User: How does this 67-residue minibinder sit on its target, a DUF177 domain-containing protein from unclassified Elusimicrobiota?

Target: MKVSLEELKNRQLIESSYEDSSLAENLNFKLKKPINIRFSLALSSDLISFNLAAEGTAVFECDRCLEDFDYKLGIDESSTIPLSDFGESIDITEELRQNVSLDLPVKKICRENCLGLCPVCGKNKNSENCGCKNTAPSEEGRINSKFEKLKNIKF

Starting binder: SEAEVVRMLERRMDRAVERAFSPDESLELIAALKEIAVAEGVRPEVFKRAAKSFWDRARRARVRRAQ

Model: Every structure and binding outcome here is computed, not measured. The binder's first helix and following loop rest against the target's C-terminal stretch, around Phe147 and Phe155. Its second helix reaches from target Asn26 and Gln98 to Val106 and that same stretch. The third covers target Leu102 and Phe86 and pairs basic side chains with nearby acids.

User: Binder Arg12 touches target Phe155, and binder Leu27 lies against target Arg97 and Gln98. What would you expect from Arg12Tyr/Leu27Tyr?

Model: Expect roughly unchanged binding, so the starting design remains the current lead. Tyr12 adds target Leu150, while Tyr27 hydrogen-bonds to target Glu94 and the Gln98 backbone. Binder Pro23 and Trp55 lose contacts nearby, which may cancel the gains.

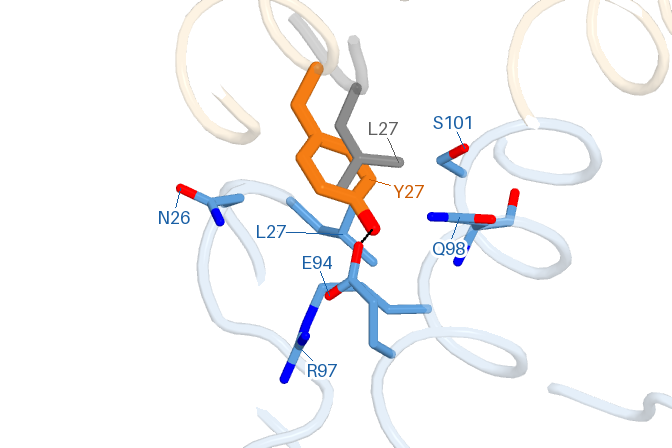
Leu27Tyr near target Glu94, Arg97 and Gln98, with the old side chain gray, the new one orange and target residues blue. Here and below, any dashes link polar atoms that lie close in one sampled model; only those that persist from model to model count as bonds in the text.

User: Binder Ile36 meets target Lys146, Phe147 and Leu150, and binder Val63 meets target Phe86 and Gly87. Is Ile36Met/Val63Phe predicted to strengthen or weaken binding?

Model: Predicted to weaken it greatly. Phe63 keeps the same partners, but Met36 has no lasting contact, and binder Met8 and Arg19 release the target's C-terminal stretch. Neither mutation can be blamed alone.

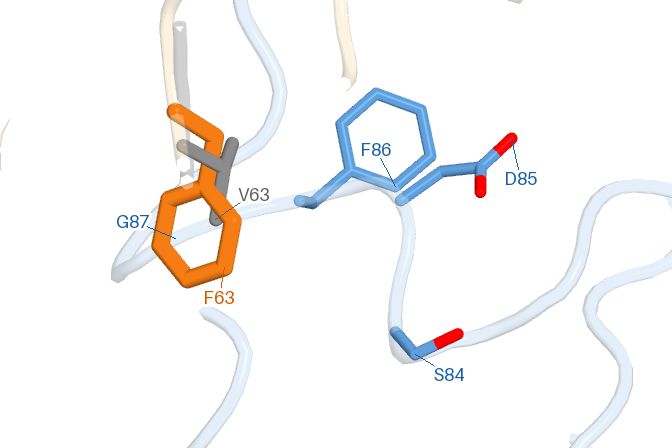
Val63Phe beside target Phe86 and Gly87.

User: Binder Arg12 touches target Phe155, while binder Pro44 has no stable partner. Summarise the consequence of Arg12Glu/Pro44Arg.

Model: Enhanced predicted binding, making this the current lead. Glu12 lies against target Phe147 and Leu150, and Arg44, in the third helix, forms a salt bridge with target Asp103. Extra positive charge plausibly suits that acidic patch, though either mutation could contribute.

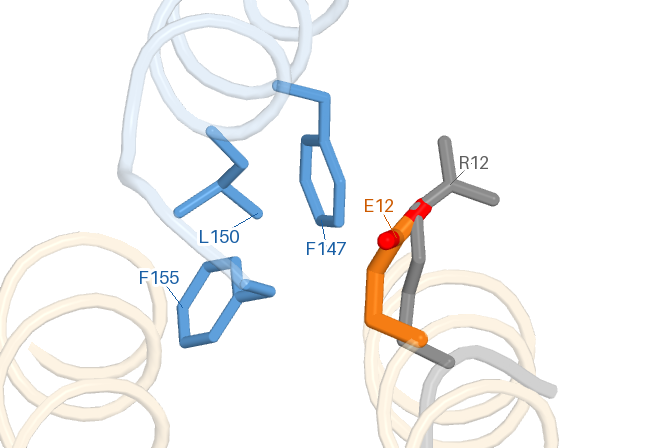
Arg12Glu with target Phe147, Leu150 and Phe155.

User: Binder Glu25 now touches target Phe155, while binder Trp55 contacts target Glu94 and Gln98 and hydrogen-bonds to Glu95. Should I expect Glu25Gln/Trp55Phe to leave binding intact, or change it?

Model: Expect a change for the better, and both mutations join the current lead. Gln25 only grazes target Lys154, while Phe55 settles against target Gln98 and Leu102. The smaller ring gives up a hydrogen bond but may fit the hydrophobic leucine better.

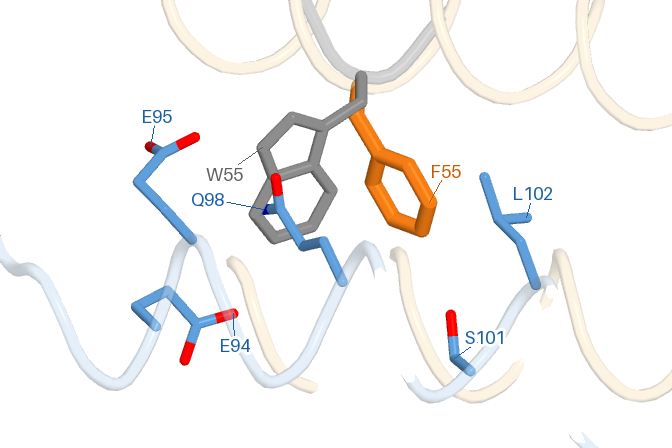
Trp55Phe among target Glu95, Gln98 and Leu102.

User: Is Leu9Trp/Phe55Lys a stronger or weaker binder than the current lead? It replaces that ring along with binder Leu9, which has no regular target contact.

Model: Much weaker, in the prediction. Trp9 finds no partner, and the binder shifts position. Lys55 forms a salt bridge with target Glu95 but leaves Leu102, suggesting that a charge pair cannot replace nonpolar packing here, although the bulky Trp9 may also matter.

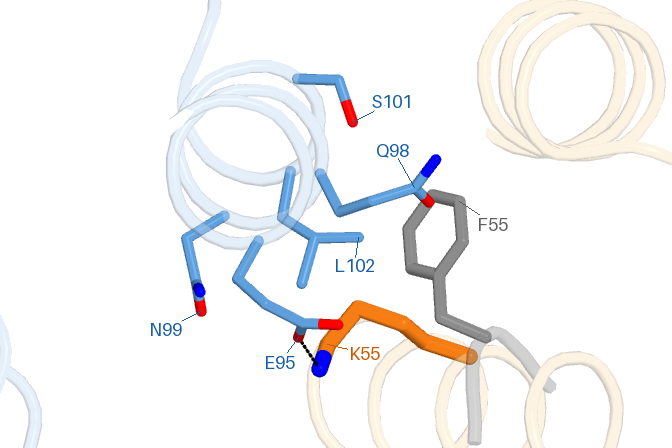
Phe55Lys near target Glu95, Gln98 and Leu102.

User: Binder Glu35 rests on target Val106, and binder Ile36 on target Phe147. What would you expect from Glu35Ile/Ile36Glu?

Model: Expect about the same binding, so the lead stays. Ile35 just brushes target Val106 and Glu36 has no persistent contact, which suggests that neither original contact is essential.

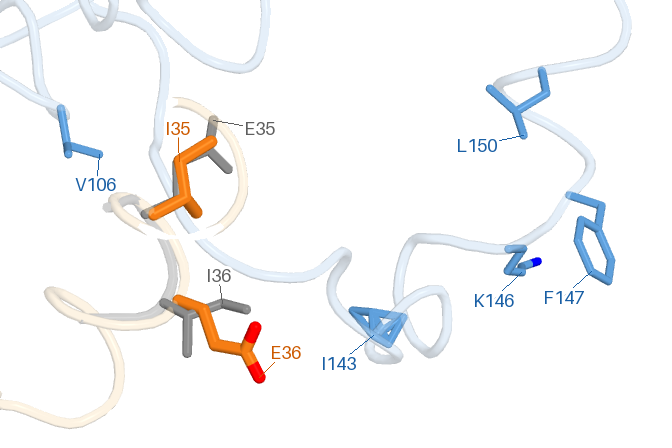
Glu35Ile/Ile36Glu with target Val106, Lys146 and Phe147.

User: Binder Pro23 touches target Glu94, and binder Leu27 meets the target's own Leu27, Arg97 and Gln98. Does Pro23His/Leu27Thr strengthen or weaken predicted binding?

Model: It is predicted to weaken it sharply. His23 keeps target Glu94 and hydrogen-bonds to Gln98, but Thr27 hardly reaches the target. Short, polar threonine may underfill the site, and losing proline could alter the start of the second helix.

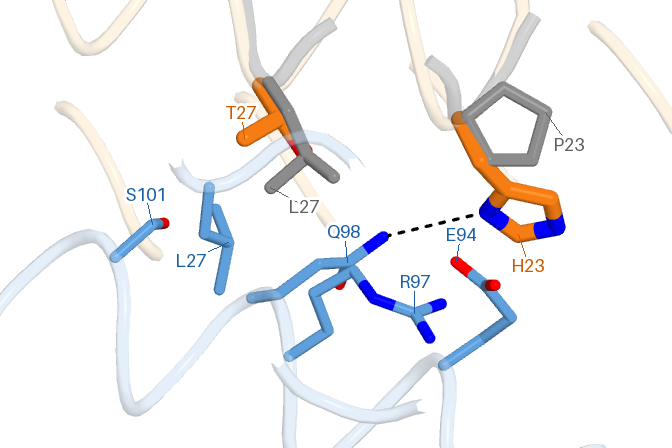
Pro23His/Leu27Thr near target Leu27, Glu94, Arg97 and Gln98.

User: Binder Gln25 grazes target Lys154, and binder Arg44 bonds to both the side chain and backbone of target Asp103. Summarise the effect of Gln25Ile/Arg44His.

Model: Essentially unaltered predicted binding, and no new lead. Ile25 skims target Ile153 and Lys154, and His44 skims target Leu102 and Asp103. The Arg44 salt bridge therefore looks dispensable.

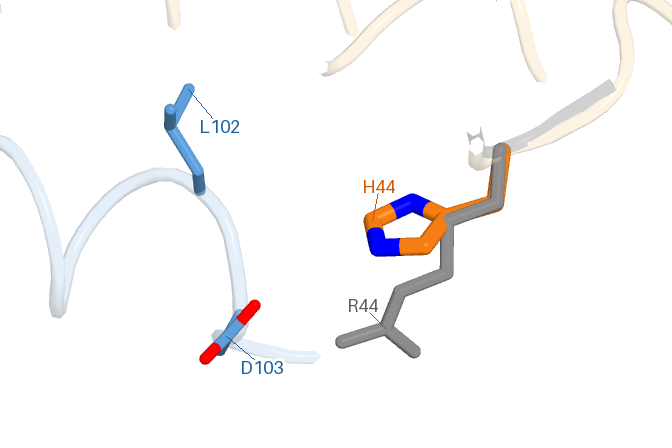
Arg44His beside target Leu102 and Asp103.

User: Binder Arg19 leans on target Phe155, and binder Ala51 on target Leu102. Should Arg19Met/Ala51Val leave binding intact?

Model: Expect a large change for the worse. The binder cannot be placed reliably, so there are no contacts to interpret. Branched valine might crowd target Leu102, but that is conjecture.

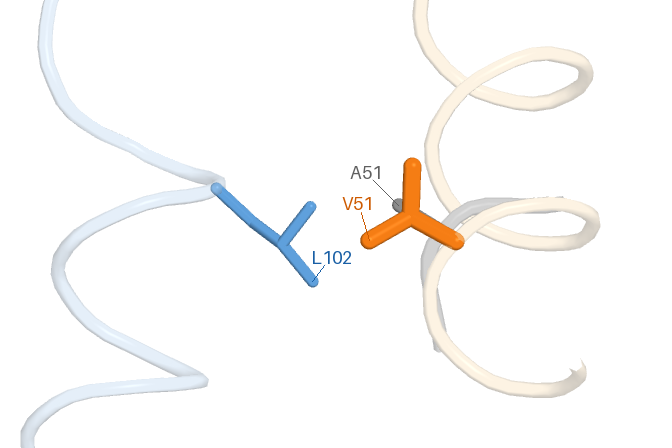
Ala51Val next to target Leu102.

User: Binder Leu27 sits against target Leu27, Arg97 and Gln98, and binder Glu35 against target Val106. Is Leu27Trp/Glu35Ser stronger or weaker than the current lead?

Model: Far weaker, as modelled, with no dependable binding arrangement. Since position 35 tolerates isoleucine, an oversized tryptophan is the likelier cause, though it is not tested alone.

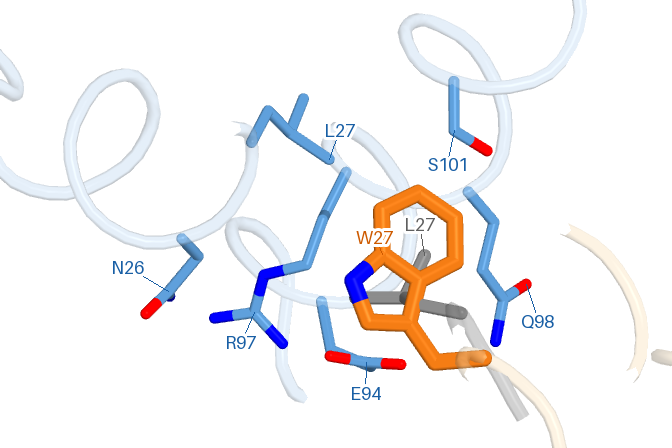
Leu27Trp with target Leu27, Arg97 and Gln98.

User: Binder Glu40 has no consistent partner, while binder Arg59 lies on target Phe86 and pairs with Glu95. What would you expect from Glu40Gln/Arg59Asn?

Model: Expect much weaker binding, likely. Gln40 stays unengaged, and Asn59 hydrogen-bonds to the backbone of target Asp85 instead. Short, neutral asparagine probably cannot replace arginine's combination of packing and charge.

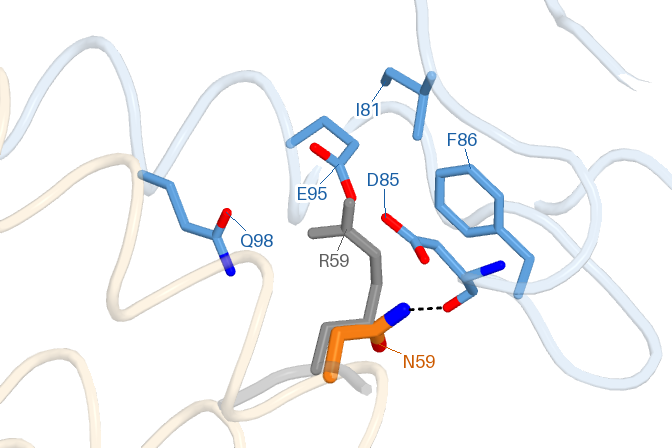
Arg59Asn near target Asp85, Phe86 and Glu95.

User: Binder Gln25 brushes target Lys154, and binder Lys52 pairs with target Glu77 while touching Leu102. Is Gln25Glu/Lys52Arg predicted to strengthen or weaken binding?

Model: Neither; predicted binding stays about the same, and the lead stands. Glu25 remains peripheral. Arg52 keeps both contacts and adds a hydrogen bond to target Asn99, so either long, positive side chain seems to serve.

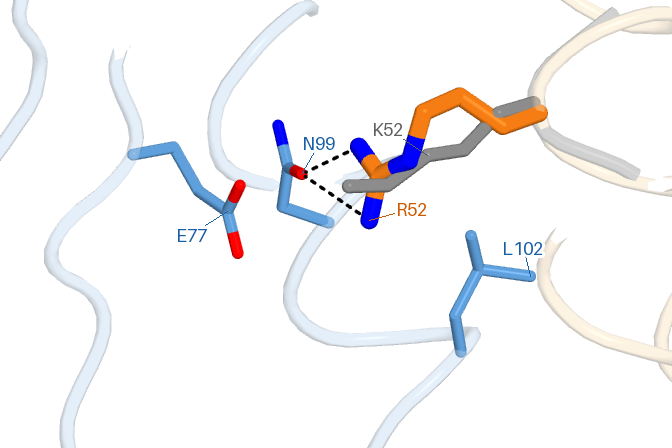
Lys52Arg with target Glu77, Asn99 and Leu102.

User: Summarise Leu9Ala/Arg59Lys, which changes the binder's unengaged Leu9 and its arginine against target Phe86 and Glu95.

Model: Greatly reduced predicted binding. Lys59 keeps both partners and adds target Asp85, while Ala9 grazes target Phe147, so the contacts don't readily explain the drop. Arginine's flat, charged tip may matter, or alanine may support the binder's fold less well.

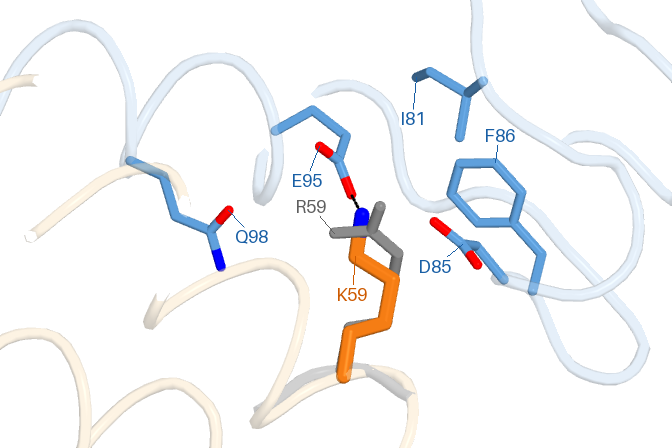
Arg59Lys beside target Asp85, Phe86 and Glu95.

User: Binder Lys34 hydrogen-bonds to the backbone of target Ser101, Leu102 and Leu104 and, like binder Val38, touches target Val106. Should I expect Lys34Met/Val38Ala to change binding?

Model: Expect it to leave binding intact, without displacing the lead. Both new residues touch target Val106, and Met34 also meets target Leu102. Binder Arg44 trades its salt bridge for hydrogen bonds to the backbone of target Leu102 and Leu104, perhaps standing in for the lysine.

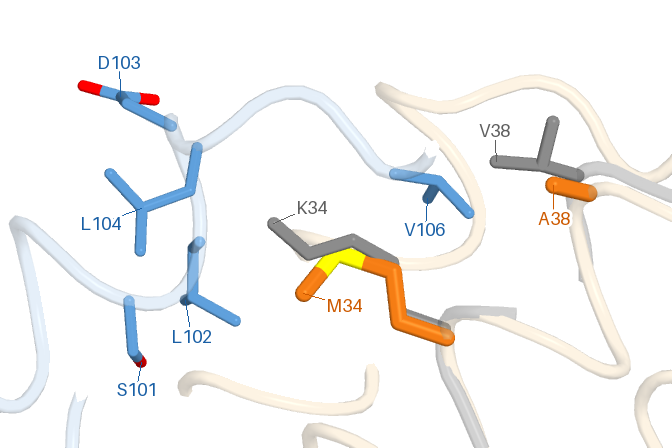
Lys34Met/Val38Ala near target Leu102, Leu104 and Val106.

User: Binder Leu9 lacks a steady partner, and binder Asp24 hydrogen-bonds to target Asn26. Is Leu9Phe/Asp24Asn stronger or weaker than the current lead?

Model: Neither; it is predicted to be about on par and is not carried forward. Phe9 stays unengaged, while Asn24 keeps the hydrogen bond and rests against target Asn26, so a negative charge seems unnecessary there.

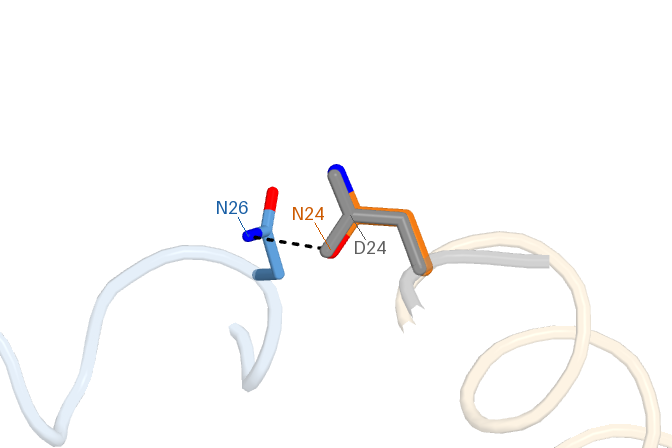
Asp24Asn beside target Asn26.

User: Binder Leu27 contacts target Leu27, Arg97 and Gln98, while binder Ala39 just reaches target Lys146. What would you expect from Leu27Phe/Ala39Gly?

Model: Expect far weaker binding, likely. Phe27 adds target Glu94 and Ser101, and Gly39 loses only a marginal contact, so the contacts explain little. Glycine may destabilise the helix, or phenylalanine may suit these polar neighbours poorly without tyrosine's hydroxyl.

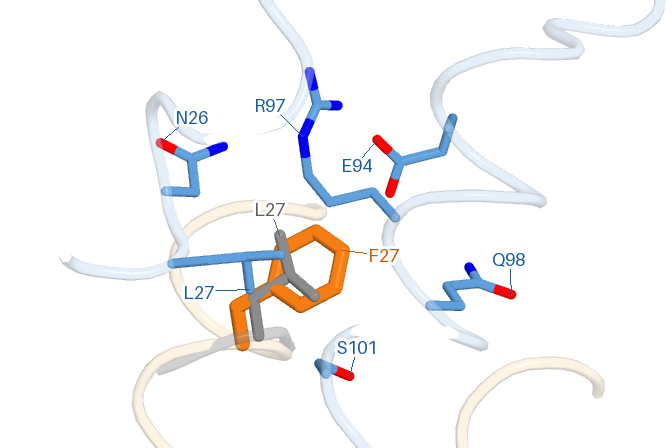
Leu27Phe among target Glu94, Arg97, Gln98 and Ser101.

User: Which design comes out best overall?

Model: The one carrying Arg12Glu/Glu25Gln/Pro44Arg/Trp55Phe. It is predicted to bind far better than the start, with a confidently modelled interface.

Final binder: SEAEVVRMLEREMDRAVERAFSPDQSLELIAALKEIAVAEGVRREVFKRAAKSFFDRARRARVRRAQ

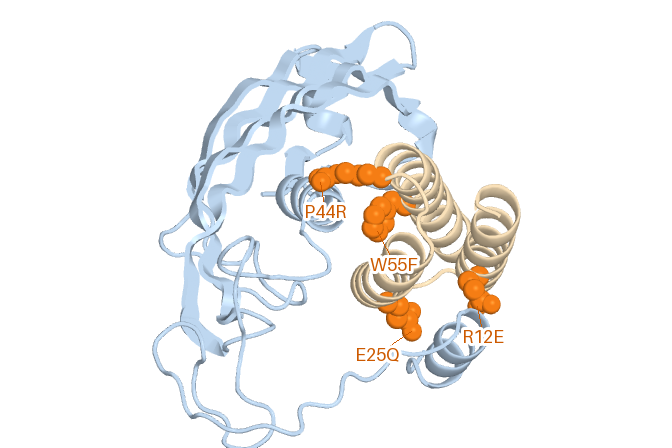
The final complex, with the target pale blue, the binder pale orange and side chains that differ from the start as orange spheres.

User: What does this target want from a binder?

Model: The predictions favor a third helix with nonpolar Ala51 and Phe55 over target Leu102, flanked by long, basic side chains. Binder Lys48 and Lys52 pair with target Glu77, binder Arg60 with target Asp85, and binder Arg59 spans target Phe86 and Glu95, with binder Val63 alongside. On the second helix, they favor leucine at 27 against target Arg97 and Gln98, though tyrosine is tolerated in the starting design. Binder positions 24, 25, 34, 38 and 44 accept the substitutions tried, and 52 accepts arginine.

They disfavor variants with lysine at binder position 55, asparagine or lysine at 59, larger residues at 51 or 63, or threonine, tryptophan or phenylalanine at 27. Each comes paired with another mutation, so these warnings remain inferences.